# Substitutions in a nanobody modelled against Q9P4D8

The target is the protein with UniProt accession Q9P4D8.

Target sequence: MDFMKPETVLDLGNIRDALVRMEDTIIFNFIERSQFYASPSVYKVNQFPIPNFDGSFLDWLLSQHERIHSQVRRYDAPDEVPFFPNVLEKTFLPKINYPSVLASYADEINVNKEILKIYTSEIVPGIAAGSGEQEDNLGSCAMADIECLQSLSRRIHFGRFVAEAKFISEGDKIVDLIKKRDVEGIEALITNAEVEKRILDRLLEKGRAYGTDPTLKFTQHIQSKVKPEVIVKIYKDFVIPLTKKVEVDYLLRRLEDEEDDDATQKSGGYVDRFLSSGLY

Starting nanobody (VHH), numbered sequentially along the chain: QVQLVESGGGLVQAGGSLRLSCAASGFTFRSYTMAWFRRAPGKEREFVAYIYSSGGRTDYTDSVKGRFTISRDHAKNTVSLQMNSLRPEDTAVYYCAKDWGFEETYFDHWGQGTRVTVSA

Co-folded model of the target and the binder:
């Protein structure tokens, strides 16, 4: 998939290959996070005396990562969605003019606040090594959290590319549902229960394979503490439903761009929009 | 209405060649991954070849690699399977399939098939 070549981005096979690779990244990140205790102090607002900041340790660390990464064009990429759009800064690298693939409002489709809430309240307790604190590893724990959050965000918001591909492929069927504001009809049209079952079955198989991978066993019986069934449950209960929400939210507005369905409006992602709005 | 119509099957001597064609209609052909499957007598349907909507990526089952070539023509709405160096074990009914699955493979429409017989 090459974001400089729109035809490769909306290719069904390329979209699926990207989603399958994002699964591997998410599973690996969950396994890495599972080596730490829940460590609720990482997520508690104002637990640590961070200068000039009101929030959790995770909030601060993630926001600093996003600020620095925006300066090297990370959030200019069409598939990157920030948790803290207000901290993004202008890049000091030459701009990349990505062709417009998604609708002009695509950057407004952002469920990262919900992802962060679900991650801290539901996912961490389900995958952590235990319920206590691990004070000697707070930084390492939060770094593992960032990897989990960013991989979840990319996977879920990739639903915007899936939705655009579905609109182009089956738009005649979707247009009437959009005009009627038929949310349930749109969700039903984009859903295939057999596809979802196969996704969950693949996750179960991958989760079992990671737990028995000979390369992981070379480090003397270190086993994944995350049960494959927990990974499947997280996808079923959170990742898949949030992805469908992103798809539906994207499709409901797609006719706004129908008269302006020219690919010339892609430049100026999150960073350029914030800088233009004067919010930095 | 989705329609997939295969043609080009027939009887051929071992070592020979055939070109199968699949005419597609009733859907946005260029948006979908297309595949060829086959069913030999007394066996289950098996994957043969796969081509992405962009035409840039193809995949083949191991037994046909280097002998079969899948291609597509967006102007004609056709998927083709060039079969070279044919063997008796290639004898089967060959089916064209449309892949709907955006998140996972799902072949939602199939053609009626075209019969290929490879004689010794």
């Amino acid at each position: 998939m090459d974001f400089m070549k729109p035809e490769t981005v909306l290719d069904l096979g390329n979209i699926r290959d990207a989603l399958v690779r994002m699964e591997d990244t998410i599973i690996f990140n969950f396994i890495e996070r599972s080596q730490f205790y829940a460590s609720p102090s990482v997520y508690k607002v104002n637990q640590f005396p961070i200068p000039n900041f009101d929030g959790s340790f995770l909030d601060w660390l993630l926001s600093q990562h996003e600020r620095i990464h925006s300066q090297v064009r990370r959030y200019d990429a069409p598939d990157e969605v920030p948790f803290f759009p207000n901290v993004l800064e202008k890049t000091f690298l030459p701009k990349i003019n990505y062709p417009s693939v998604l609708a002009s409002y695509a950057d407004e489709i952002n469920v990262n606040k919900e992802i962060l809430k679900i991650y801290t309240s539901e996912i961490v307790p389900g995958i952590a090594a235990g319920s206590g604190e691990q004070e000697d590893n707070l930084g390492s724990c939060a770094m593992a959290d960032i990897e989990c959050l960013q991989s979840l965000s990319r996977r879920i918001h990739f639903g915007r590319f899936v939705a655009e591909a579905k609109f182009i492929s089956e738009g005649d069927k979707i247009v009437d549902l959009i005009k009627k504001r038929d949310v349930e009809g749109i969700e039903a049209l984009i859903t295939n229960a057999e596809v979802e079952k196969r996704i969950l079955d693949r996750l179960l198989e991958k989760g079992r394979a990671y737990g028995t991978d000979p390369t992981l066993k070379f480090t003397q019986h270190i086993q994944s503490k995350v049960k494959p069934e927990v990974i499947v449950k997280i996808y079923k209960d959170f990742v898949i439903p949030l992805t469908k929400k992103v798809e539906v939210d994207y499709l409901l507005r797609r006719l706004e761009d129908e008269e302006d369905d020219d690919a010339t409006q892609k430049s100026g992602g999150y960073v350029d929009r914030f800088l233009s709005s004067g919010l930095y | 209405q989705v329609q997939l119509v295969e043609s080009g099957g027939g009887l051929v001597q071992a070592g020979g060649s055939l070109r199968l064609s699949c005419a597609a209609s009733g859907f946005t052909f260029r948006s979908y991954t297309m595949a060829w499957f086959r069913r030999a007598p007394g066996k289950e349907r098996e994957f043969v070849a796969y081509i992405y909507s962009s035409g840039g990526r193809t995949d083949y089952t191991d037994s046909v690699k280097g002998r079969f070539t899948i291609s597509r023509d967006h102007a004609k709405n056709t998927v083709s399977l060039q079969m070279n160096s044919l063997r008796p074990e290639d004898t089967a009914v060959y089916y064209c399939a449309k892949d709907w699955g955006f998140e996972e493979t799902y072949f939602d429409h199939w053609g009626q098939g075209t019969r290929v017989t490879v004689s010794a």

All structures and outcomes described here are computed predictions rather than experimental measurements.

## 1. G101W

In the starting design, G101 in the binder's CDR3 hydrogen-bonds through its backbone to target R16. The calculation is indifferent to tryptophan here, so the starting sequence remains the working design.

W101 packs against target L12, A165, K166 and S169 and hydrogen-bonds to the last two. Its backbone bond to R16 is lost, as are contacts from binder T28, S31 and Y32 to target S169. The gains and losses may cancel.

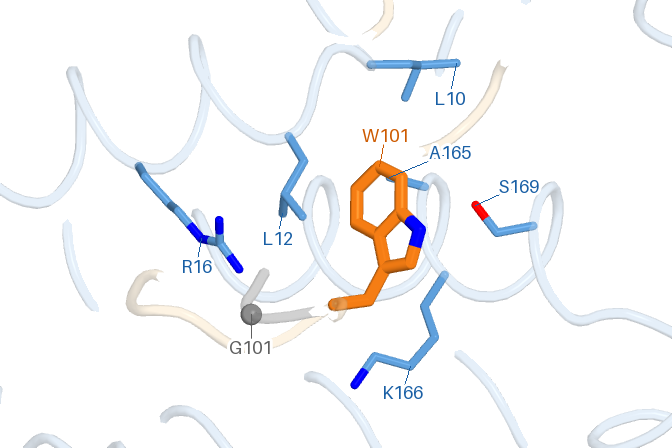
G101W near target L12, R16, A165, K166 and S169, with the old binder overlaid on the new pose, the old residue gray, the new one orange and target residues blue. Each close-up shows one of several predicted models, with close polar atoms joined by dashes; the text follows the consensus of the predictions, so the two can differ.

## 2. T33A/S54N/G55S

Binder T33 grazes target L12 and G13, S54 packs against and hydrogen-bonds to target D11, and G55 has no stable contact. The combination is neither favored nor disfavored and is not kept.

N54 still rests against D11 but lacks the hydrogen bonds, while A33 and S55 have no lasting partners. The pose shifts, and new backbone bonds from binder F102 and E104 to target R16 may offset the losses.

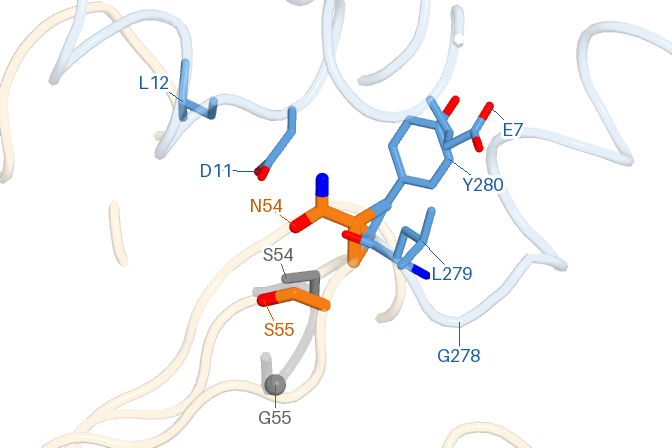
S54N and G55S, with target residues including D11, L12 and Y280.

## 3. T33G

This substitution removes the CDR1 side chain that lightly touches target L12 and G13. It is favored by the calculation and enters the working design.

G33 makes no stable contact itself. In CDR3, W100 and F102 gain backbone hydrogen bonds to target K166 and R16, respectively, and F102 meets target I190. Binder T28 and S31 lose their bonds to target S169. Extra room or flexibility at position 33 may let CDR3 settle differently.

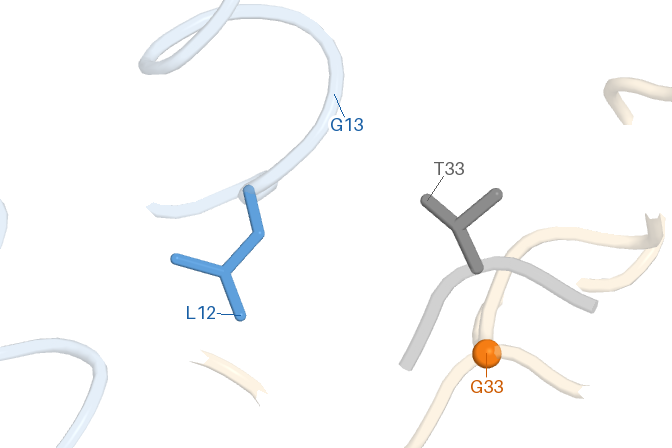
T33G beside target L12 and G13.

## 4. D59E

Binder D59, in CDR2, has no persistent target contact. Lengthening it to glutamate makes no appreciable difference to the calculation, and the working design is unchanged.

E59 also stays clear of the target, although binder Y32 gains packing against target E170. Keeping the same charge outside the interface probably disturbs little.

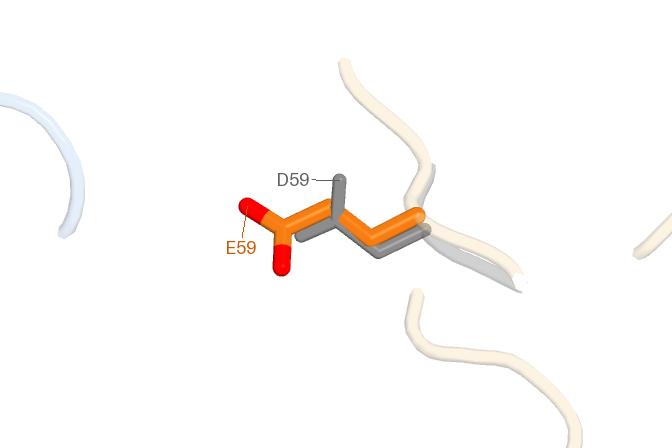
D59E, with no target residue near enough to draw.

## 5. T28K/D59E

Binder T28, in CDR1, only brushes target S169, and D59 has no partner. The calculation treats the pair as roughly equal to the working design, so neither is carried forward.

K28 lies against target L275 without forming a salt bridge. This added packing appears too modest to matter.

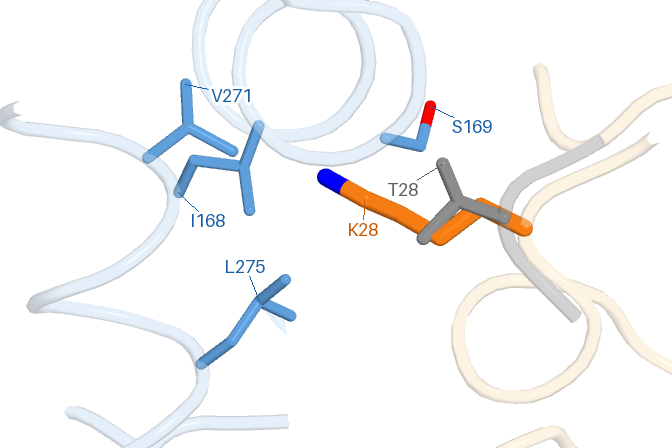
T28K with target I168, S169, V271 and L275.

## 6. T28R/D59E/H109Y

Of the binder residues replaced, T28 grazes target S169, while D59 and the CDR3 residue H109 lack stable contacts. No preference emerges, and the working design still carries only T33G.

R28 hydrogen-bonds to the backbone of target I168, while E59 and Y109 remain unengaged. Binder S31 and S53 gain bonds to the target backbone, but T105 loses its bond to target R198, possibly balancing the gains.

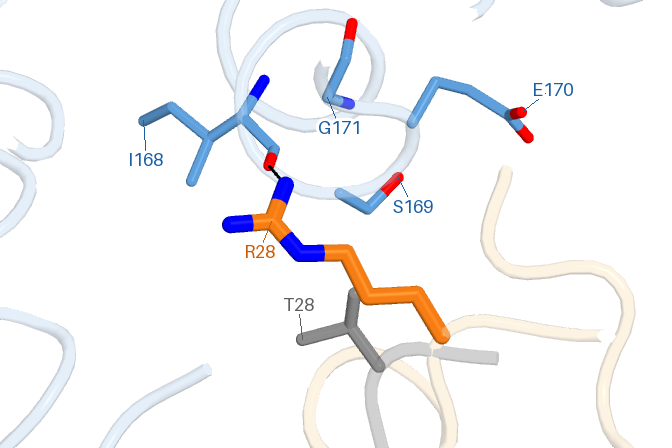
T28R alongside target I168, S169, E170 and G171.

## 7. F27R/G33A/D59E

None of the binder residues F27, G33 and D59 touches the target consistently. This design is strongly disfavored by the calculation and is discarded.

The binder cannot be placed reliably, so contacts offer no explanation. F27 commonly helps to support CDR1 in antibody domains, and a charged replacement could unsettle the loop, but F27R is not tested alone.

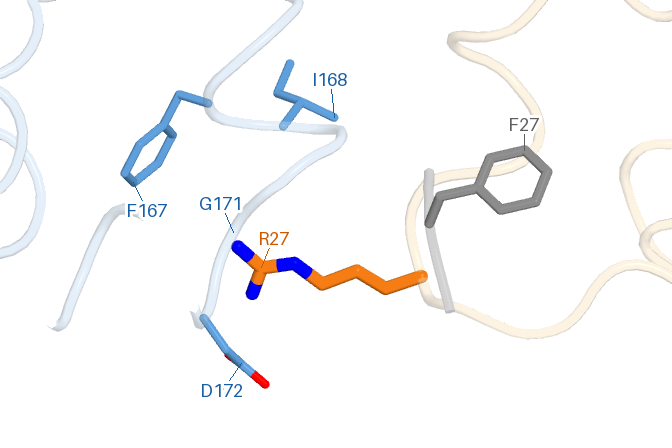
F27R with target F167, I168, G171 and D172, the old binder overlaid on the new pose.

## 8. T28K/D59E/H109Y

Lysine replaces binder T28, which skims target S169, alongside substitutions at the noncontacting D59 and H109. The calculation favors this combination, and all three join T33G in the working design.

K28 hydrogen-bonds to the backbone of target I168, whose carbonyl is a suitable partner for a lysine amine. E59 and Y109 make no stable contacts. Only H109Y separates this design from design 5, suggesting that tyrosine helps indirectly in this background. The contacts do not readily explain the different outcome of design 6, where arginine makes a similar bond.

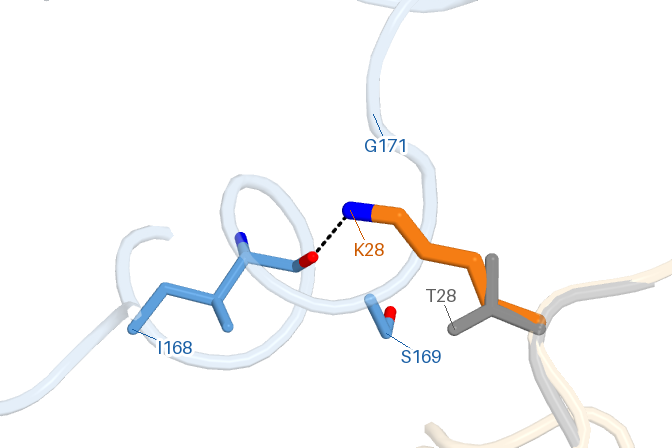
T28K near target I168, S169 and G171.

## 9. G101L

In the working design, binder G101 makes only glancing contact with target L12, R16 and K166. Leucine is heavily disfavored, and glycine stays.

L101 packs against target L12, K166, S169 and E170 and forms a backbone bond to K166. Its neighbor W100 loses its own bond to K166 and its packing against target I190 and T191. Disturbing W100 may outweigh the new contacts. Size alone is an unlikely explanation, since tryptophan at 101 is tolerated in the starting background.

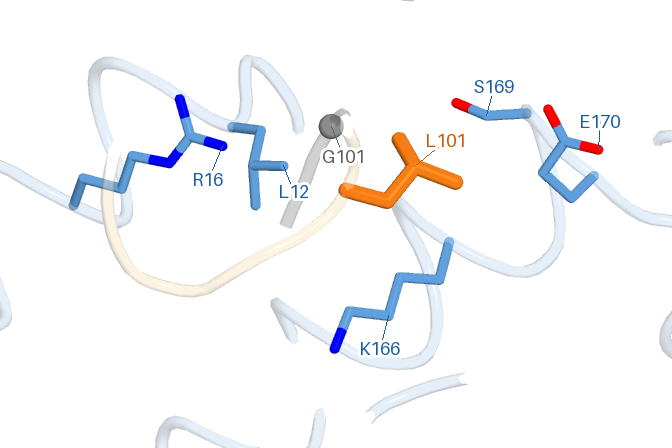
G101L among target L12, R16, K166, S169 and E170.

## 10. Y32I

Binder Y32, in CDR1, packs against target S169 and hydrogen-bonds to its backbone and to E170. The calculation rates isoleucine about equally, and Y32 is retained.

Lacking a hydroxyl, I32 loses these bonds and only grazes target L12 and S169. Binder K28 gains a salt bridge to target D272, which may compensate.

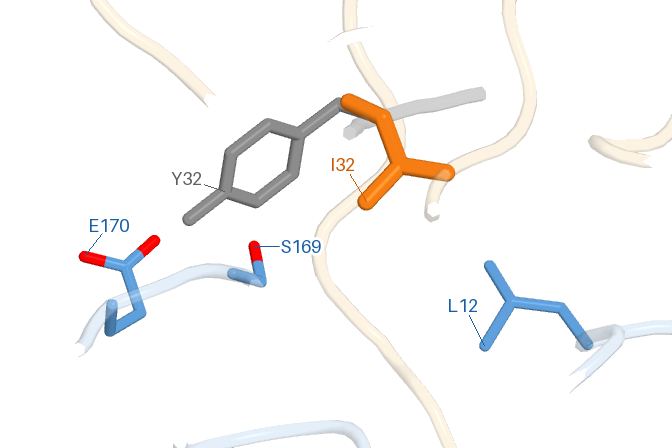
Y32I with target L12, S169 and E170.

## 11. K28T/G33A

Binder K28 bonds to the backbone of target I168, whereas G33 has no stable partner. The pair is neither favored nor disfavored, leaving the working design as it is.

T28 rests against target V271, and A33 brushes target L12. Binder W100 loses contacts while R30, Y50 and Y52 gain others. This redistribution suggests that neither K28 nor G33 is indispensable here.

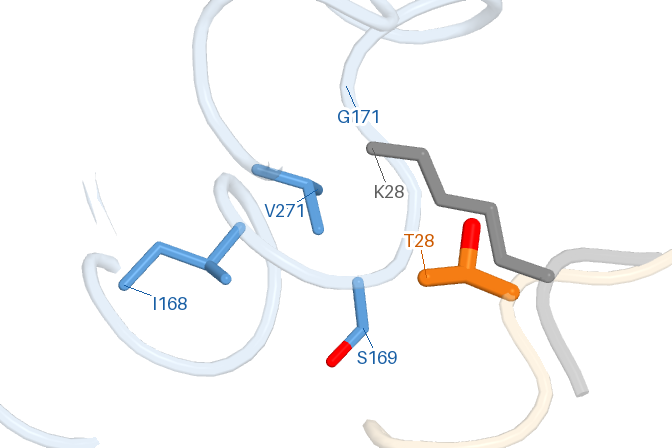
K28T near target I168, S169, G171 and V271.

## 12. S54R

Binder S54, in CDR2, now has only marginal contact with target D11. Arginine is favored by the calculation and becomes part of the working design.

R54 forms a salt bridge with target D272, and binder Y50 and the G101 backbone regain hydrogen bonds to target R16, although W100 loses its bond to target K166. The long, positive side chain probably helps by reaching an acidic residue that serine cannot.

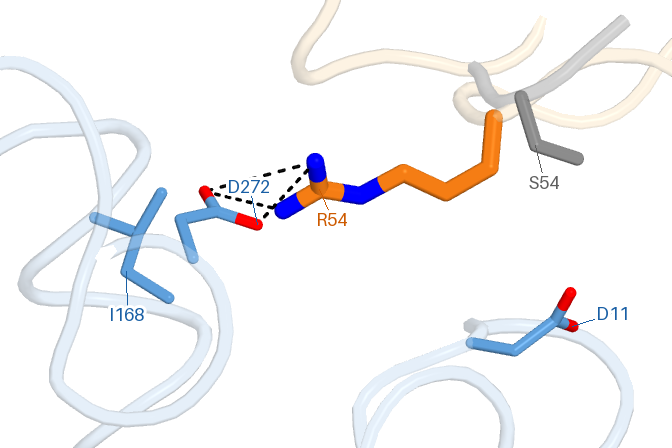
S54R with target D11, I168 and D272.

## 13. R54S/G101A

Binder R54 pairs with target D272, and the G101 backbone bonds to target R16. The calculation disfavors replacing them, so both stay.

S54 loses the salt bridge and scarcely reaches target D11. A101 keeps the R16 bond and adds packing against target V195. The lost charge pair is the likelier cause, consistent with design 12, although alanine may contribute.

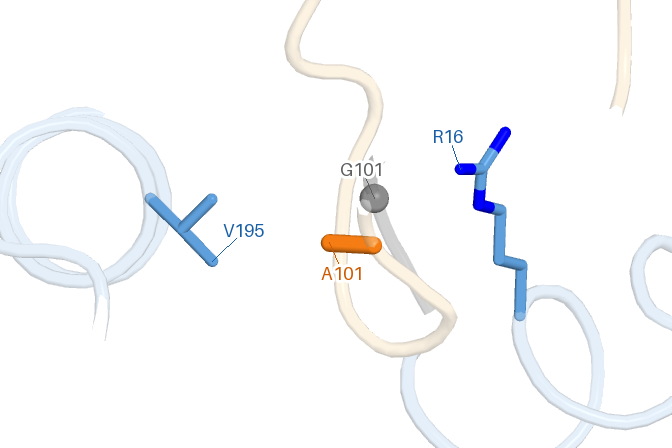
G101A beside target R16 and V195.

## 14. W100N/G101A

Binder W100 packs against target I190, N192 and V195, and neighboring G101 bonds to target R16. This design is disfavored by a wide margin and is not adopted.

No reliable pose is obtained. A small, polar asparagine probably cannot cover the partly hydrophobic patch as tryptophan does. A101 allows a defined pose in design 13, which points toward W100N without isolating it.

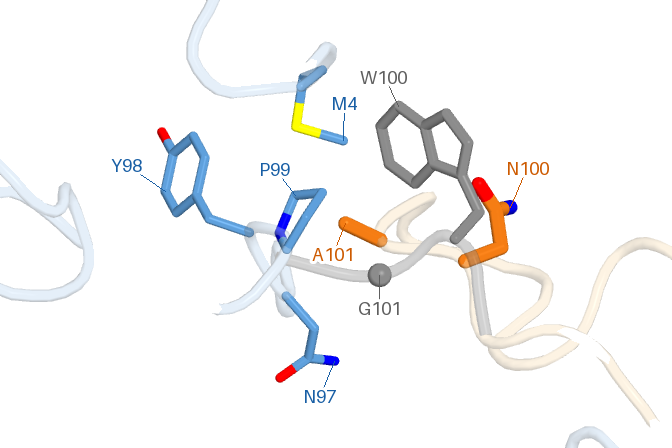
W100N and G101A with target M4, N97, Y98 and P99, the old binder overlaid on the new pose.

## What the predictions favor

The best design overall is design 12, carrying T28K/T33G/S54R/D59E/H109Y. It is strongly favored over the start, and its interface is predicted with moderate confidence.

Final sequence: QVQLVESGGGLVQAGGSLRLSCAASGFKFRSYGMAWFRRAPGKEREFVAYIYSRGGRTEYTDSVKGRFTISRDHAKNTVSLQMNSLRPEDTAVYYCAKDWGFEETYFDYWGQGTRVTVSA

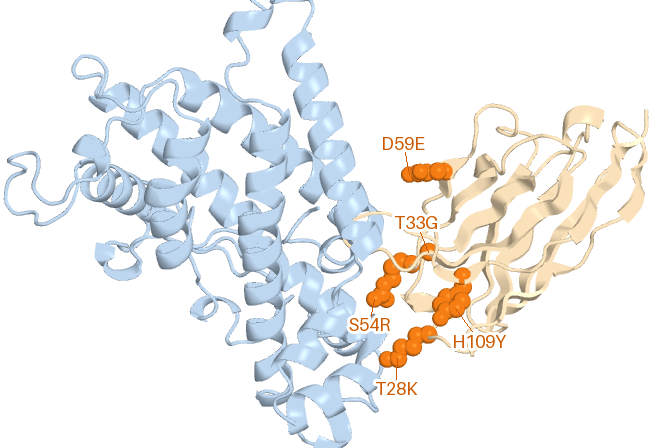
The final complex, with the target pale blue, the binder pale orange and side chains that differ from the start as orange spheres.

CDR3 carries much of the modelled interface. Its aromatic residues cover two patches: W100 and Y106 lie around target N192 and V195, and F102 lies against target L12, A165, K166 and S169. The acidic binder residues D99, E103 and E104 pair with target R16, K166 and R202, respectively. Target R16 also bonds to binder Y50, T105 and the backbone at 101 and 102. Most of these positions are never varied, so their roles rest on modelled contacts alone.

In CDR2, the predictions favor a long, positive side chain at 54 facing target D272, alongside the existing pair between binder R57 and target D17. In CDR1, glycine is favored over threonine at 33, while 28 and 32 tolerate some variation. K28 is favored only together with E59 and Y109.

The predictions argue against leucine at 101 and against the combinations that replace F27 or W100 with charged or polar residues. No tested replacement improves on G101, even when it adds contacts, so a new contact is best judged together with those it displaces.